# Editing a minibinder against GMP synthase subunit A

The target is GMP synthase [glutamine-hydrolyzing] subunit A from Ignicoccus hospitalis.

Target sequence: MVKVLVVAFGGQYNHLIKRSIERIGHEAALRPYNLPPPDEGEFDCVVFGGGPLTMPKDFDKVKGLEAYLRWKKPLLGICLGHQVLALLNGGEVGPSPKPEYGDVTIFVDDEDDILRGLAPSFRAWESHNEEVLREPPNSKVIAHSENTRVQALKYYNGPYYGVQFHPEVQHTEKGSLVFQNFVELCKR

Starting binder: QIEVTEELIEKYFNKYRPLGLLDEEIEEKIRKVVKEVEPESEKEFAEIFKYYVLLKVAERANQ

The predicted pose of the binder on its target:
Amino acid sequence: MVKVLVVAFGGQYNHLIKRSIERIGHEAALRPYNLPPPDEGEFDCVVFGGGPLTMPKDFDKVKGLEAYLRWKKPLLGICLGHQVLALLNGGEVGPSPKPEYGDVTIFVDDEDDILRGLAPSFRAWESHNEEVLREPPNSKVIAHSENTRVQALKYYNGPYYGVQFHPEVQHTEKGSLVFQNFVELCKR
Amino acid sequence: QIEVTEELIEKYFNKYRPLGLLDEEIEEKIRKVVKEVEPESEKEFAEIFKYYVLLKVAERANQ
Repeated sequence: MVKVLVVAFGGQYNHLIKRSIERIGHEAALRPYNLPPPDEGEFDCVVFGGGPLTMPKDFDKVKGLEAYLRWKKPLLGICLGHQVLALLNGGEVGPSPKPEYGDVTIFVDDEDDILRGLAPSFRAWESHNEEVLREPPNSKVIAHSENTRVQALKYYNGPYYGVQFHPEVQHTEKGSLVFQNFVELCKR
Repeated sequence: QIEVTEELIEKYFNKYRPLGLLDEEIEEKIRKVVKEVEPESEKEFAEIFKYYVLLKVAERANQ
């Protein structure tokens, strides 16, 4: 039984993240991004969810979330959370030249870890005006779409991953595999 | 199986409005999320509701 903390920014899909984790047999709890972190001993892993904040404009509101990186536990950033994680690690985030809404084809460049079983490509739900424009140092782009080069990131400075698409949304093909692969990293 | 109804939603809103923990924006957000998530129980709805109340409380505390 893995216990996952979902740090959430007020987006409409964050409870679907909780539901997705519970449906694969694990526990999840939601916590507002703007409360102090709970006791790290209660959780095995962290997810940064989505929300209505705009990066980098609102980064001052979320820069305190670096506290979760100090847990040294696996961490998955989804949509806004992906962008926040990139900024915390020295990447660049800004307006998408071609924003994505609805079903988008994601091309898997490296299926190791969280994208295992999703190569060569899959359909995913997108809803973003911003994107990671330049990946952080010590990271690797592991998926892209036609319009967005950085659809997923693997980090080497910690067990961190980010995805721009929404694996928690029903329209994302095999989205439960992303959560299954992530929780495997959380088991110790 | 309990369906989350308008009556249940209004019960929670009426309990928390006098405490100053809700406004029109938050109530609209909660309704949108309920429509998207389709919570399967009162417990799941209460978790959604509590999350948005806590989010607003934290925003006020950080101003």

All structures and outcomes here are computed predictions, not laboratory measurements.

1. The first mutant combines E44Y, Y52L and N62H. Binder E44 forms a salt bridge with target R19, while Y52 hydrogen-bonds to the target backbone at G10 and G11, and N62 does so at N34. The prediction is that this is probably a worse binder, so the starting design stays. No reliable pose emerges. Losing these polar contacts may matter, but the edits cannot be judged separately.

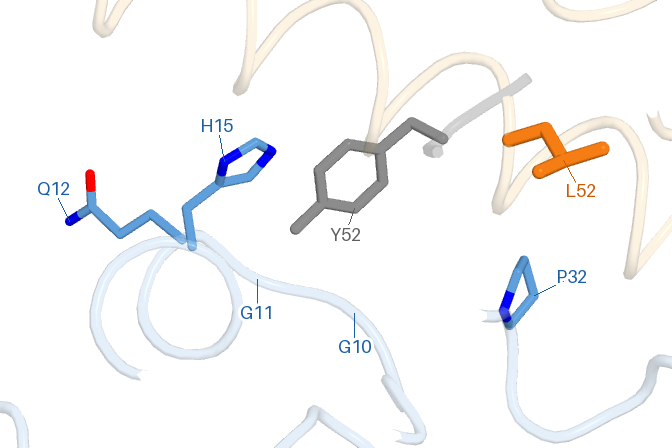
Y52L is shown with target G10, G11, Q12, H15 and P32, with the old side chain gray, the new one orange and target residues blue. Throughout, dashed lines are the polar contacts of just the one model drawn; the text counts only contacts that most of the models share.

2. Next come E44F, E47N and Y51L. Binder E44 pairs with target R19, and E47 grazes target H15 and K18. Binder Y51 lies against target A8, G10, H15 and P32, hydrogen-bonding to the A8 and G10 backbone. In this mutant, predicted recognition of the target is poorer, and the edits are dropped. Its placement is uncertain, possibly because it gives up both a salt bridge and a broad aromatic contact.

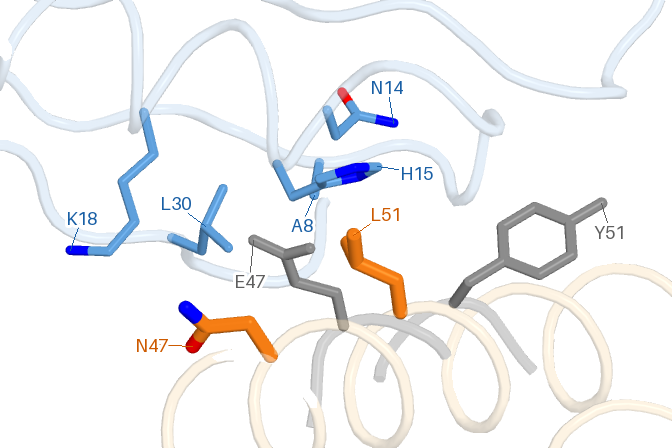
Y51L and E47N appear with target A8, N14, H15, K18 and L30, with the old binder overlaid on the new pose.

3. This mutant carries K15L, E47D and Y52W. Binder K15 has no lasting target contact, E47 brushes target H15 and K18, and Y52 bonds to the backbone of target G10 and G11. The computed effect is unfavorable for binding, and nothing is kept. The complex has no dependable arrangement. Tryptophan may be too bulky beside the target's glycine loop, though no contacts confirm this.

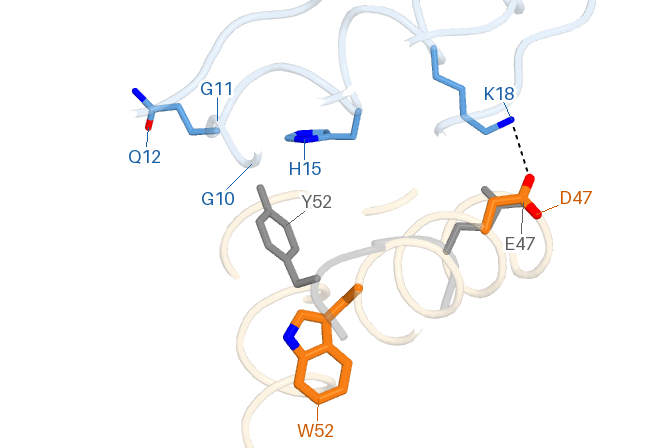
E47D and Y52W are shown with target G10, G11, Q12, H15 and K18.

4. V37Q, E38M and I48Y come together. Binder V37 rests on target H15 and L16, and its backbone bonds to target R19. Binder E38 only skims that arginine, while I48 sits against target H15. In terms of predicted binding, this is a step backward from the best design so far, and it is discarded. The pose is unresolved, perhaps because the space around target H15 suits compact nonpolar side chains.

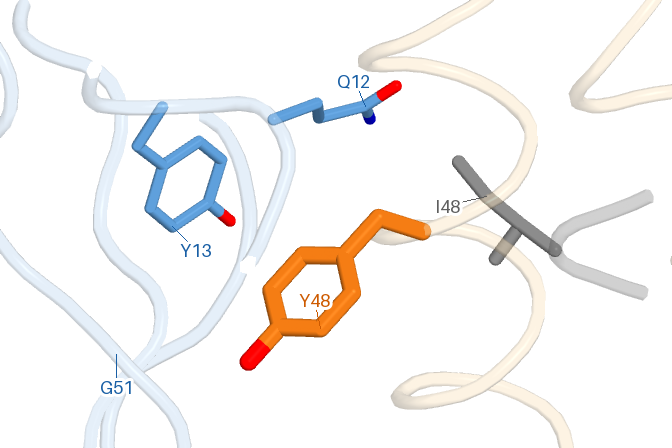
I48Y appears with target Q12, Y13 and G51, with the old binder overlaid on the new pose.

5. E36W changes a glutamate in the binder's second helix that leans on target Y13. It is probably a neutral change for modelled binding and is not adopted. The tryptophan covers target Q12 and Y13, and binder E47 gains a salt bridge to target K18. However, binder V33 leaves target Q12 and V37 leaves target L16, so gains and losses plausibly cancel.

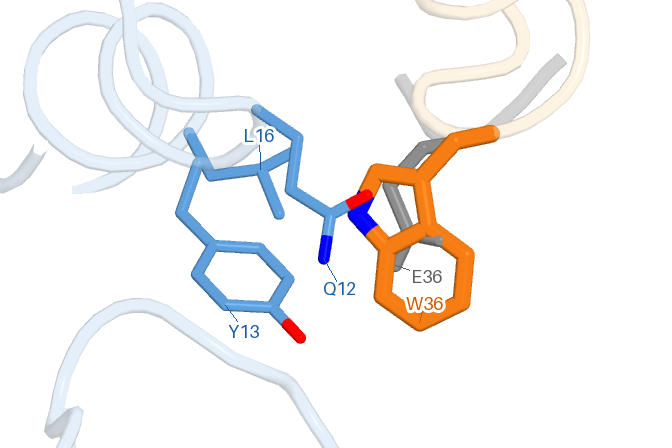
E36W is shown with target Q12, Y13 and L16.

6. V37Q, E40Q and E44Q place glutamines in and around the loop before the binder's third helix. V37 touches target H15, L16 and R19, while E40 and E44 form salt bridges with target R23 and R19, respectively. This mutant is expected to recognize the target less well, and is set aside. No trustworthy pose is found. Glutamine can hydrogen-bond but carries no charge, so weaker attraction to the arginines is a likely contributor.

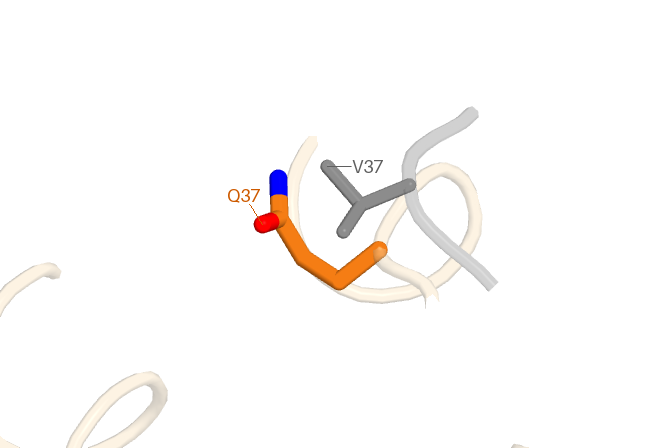
V37Q is shown with the old binder overlaid on the new pose and no target residue near enough to draw.

7. The edits are K32E, V57I and N62Q. Binder K32 hydrogen-bonds to target Q12, N62 bonds to the backbone of target N34, and V57 has no stable partner on the target. The predicted effect on binding is neutral, so the starting design remains. E32 and Q62 only graze those partners, I57 stays out of contact, and binder E47 pairs with target K18. The lost hydrogen bonds appear either dispensable or offset by that salt bridge.

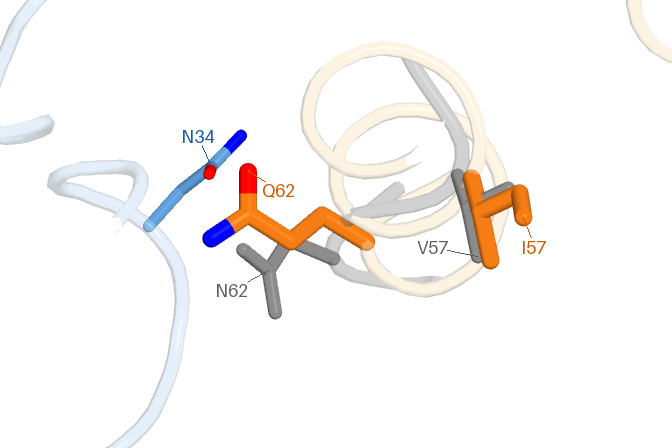
N62Q and V57I are shown with target N34.

8. This mutant joins V37F, P39D and A58S. Binder V37 meets target H15, L16 and R19, P39 lightly touches target R19, and A58 nestles against target N34 and L35. Computed binding falls behind that of the best design so far, and the edits are left out. With no clear pose, crowding at binder position 37, a loosened loop and added polarity at 58 are all just possibilities.

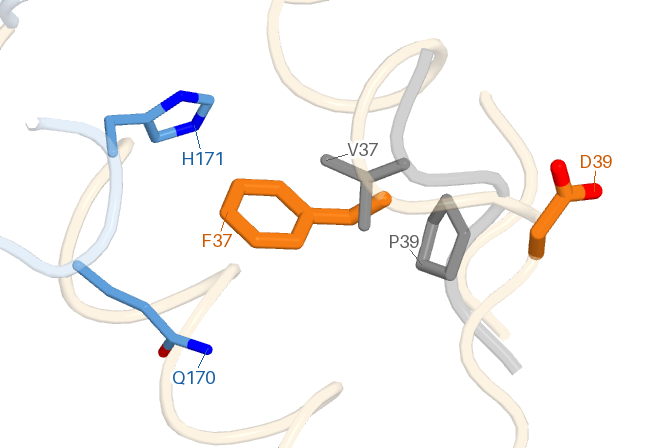
V37F and P39D appear with target Q170 and H171, with the old binder overlaid on the new pose.

9. K29R replaces a lysine in the binder's second helix that hydrogen-bonds to the backbone of target G10. By prediction, this is probably a slightly better binder, and it becomes the best design so far. The arginine keeps the positive charge but loses that bond and only just reaches target P52. These contacts do not explain the gain.

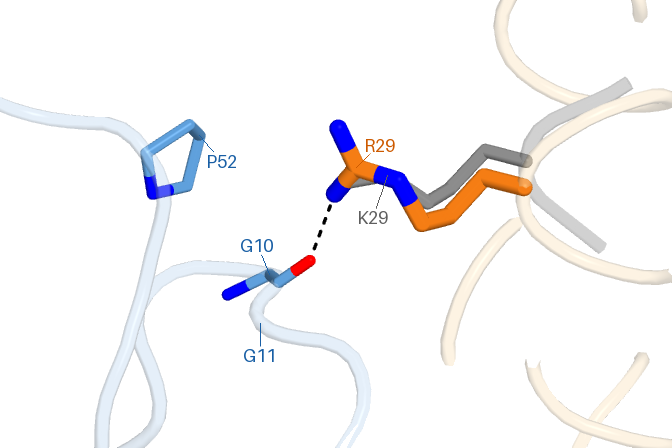
K29R is shown with target G10, G11 and P52.

10. E10Q alters a residue in the binder's first helix with no persistent target contact. Predicted recognition is essentially unchanged, and the edit is not retained. Q10 also makes no steady contact, which may be why its charge matters little. Elsewhere, binder E38 loses a backbone hydrogen bond to target R19, and binder L55 slips off target P32.

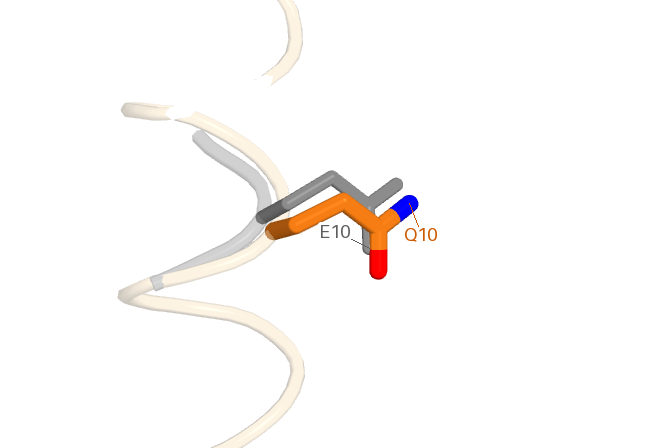
E10Q is shown with no target residue close enough to draw.

11. Y51F, Y52E and L55F all lie in the binder's third helix. Y51 contacts target A8, G10, H15 and P32, both tyrosines hydrogen-bond to the target backbone, and L55 rests on target P32 and Y33. The modelled effect is slightly favorable for binding, and all three edits join K29R. F51 now lies against target A8, L30, R31 and P32, F55 spreads over target F9, G10, P32 and Y33, and E52 has no steady contact. Binder E47 touches target K18 but nears the like-charged E22, while contacts with target Y13 and L16 and the bond from binder E38 to target R19 disappear. Broader aromatic packing may narrowly outweigh these costs and the tyrosines' lost hydrogen bonds.

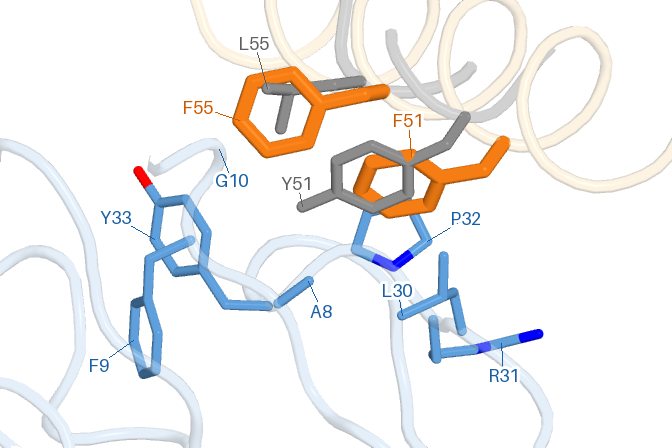
Y51F and L55F are shown with target A8, F9, G10, L30, R31, P32 and Y33.

12. Next are V37T, E38D and F55Y. Binder V37 sits on target H15, E38 brushes target R19, and F55 covers target F9, G10, P32 and Y33. In predicted binding, this is a large step backward from the best design so far, which stays in place. The mutant has no convincing pose. Both T37 and Y55 add a hydroxyl to a packed position, where burial without a bonding partner could be costly.

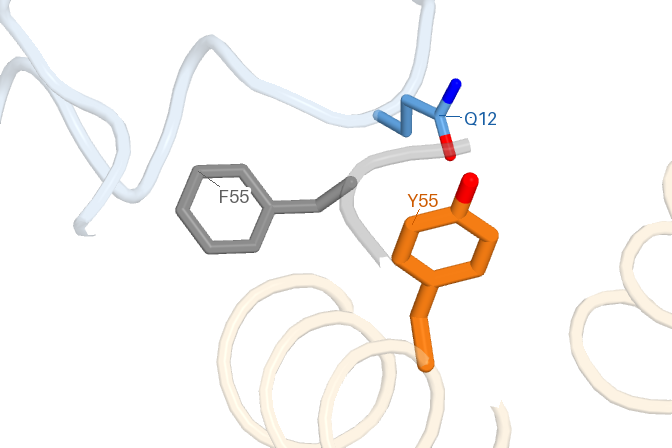
F55Y appears with target Q12, with the old binder overlaid on the new pose.

13. K56H, V57A and A58V change consecutive residues in the binder's third helix. Only A58 steadily touches the target, at N34 and L35. The mutant is predicted to be a far better binder, and its edits are carried forward. V58 fits against target P32 and L35, while H56 and A57 still lack stable contacts. Binder V37 gains target Q12, F51 gains target H15, and E38 regains its backbone bond to target R19, although E47 leaves target K18. Valine may seat the helix better on this nonpolar patch, but its contribution is not isolated.

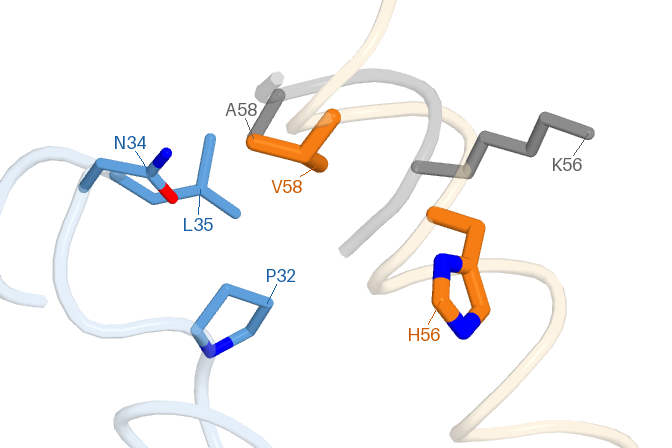
A58V and K56H are shown with target P32, N34 and L35.

14. This mutant has V37Y, E40D and V58I. Binder V37 contacts target Q12, H15 and R19, E40 forms salt bridges with target R19 and R23, and V58 lies on target P32 and L35. Computed recognition is far poorer, and the edits are rejected. Y37 adds hydrogen bonds to the backbone of target G11 and Q12, and I58 keeps the same partners, but D40 pairs only with target R23. Binder E38 also loses its bond to target R19, and L54 leaves target P32. The shorter aspartate may fail to span both arginines, while the larger side chains may shift the binder.

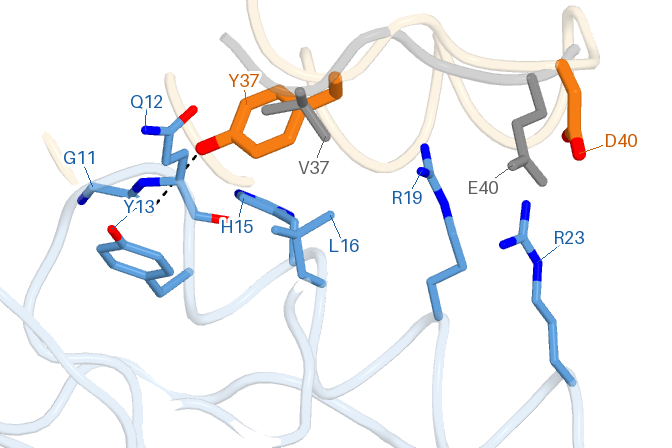
V37Y and E40D are shown with target G11, Q12, Y13, H15, L16, R19 and R23.

The best design overall is mutant 13, which carries K29R, Y51F, Y52E, L55F, K56H, V57A and A58V. It has a confidently modelled interface and is predicted to bind far better than the start.

Final binder: QIEVTEELIEKYFNKYRPLGLLDEEIEERIRKVVKEVEPESEKEFAEIFKFEVLFHAVERANQ

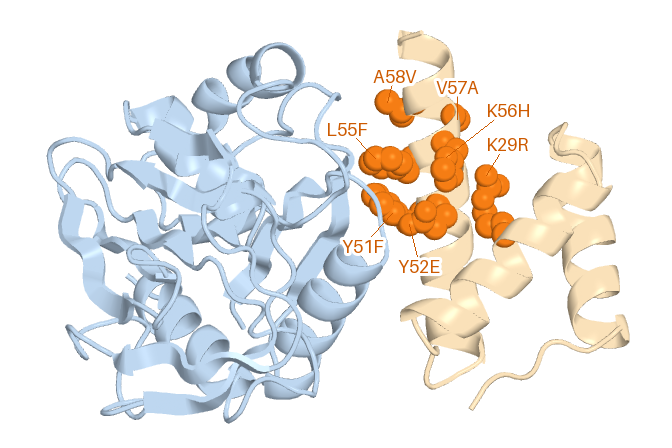
The final complex has the target in pale blue, the binder in pale orange and the side chains that differ from the start as orange spheres.

For this target, the predictions favor a nonpolar helix face around target P32, with phenylalanines at binder positions 51 and 55, leucine at 54 and valine at 58. They also favor aliphatic residues, binder V37 and I48, against target H15, and glutamates at binder 40 and 44 facing the target's R19 and R23 patch. The backbone of binder V37 and E38 holds target R19 as well. In the final model, binder E52 and E59 add hydrogen bonds to target H15 and N34, respectively.

The predictions disfavor replacing binder V37, removing the charge at 40 or 44, shortening E40, and adding a hydroxyl at 55 or 58. Each of these warnings comes from combined edits, so it describes a pattern and not an isolated cause. Overall, the favored designs keep close nonpolar packing and the arginine salt bridges, even at the expense of hydrogen bonds to the target backbone.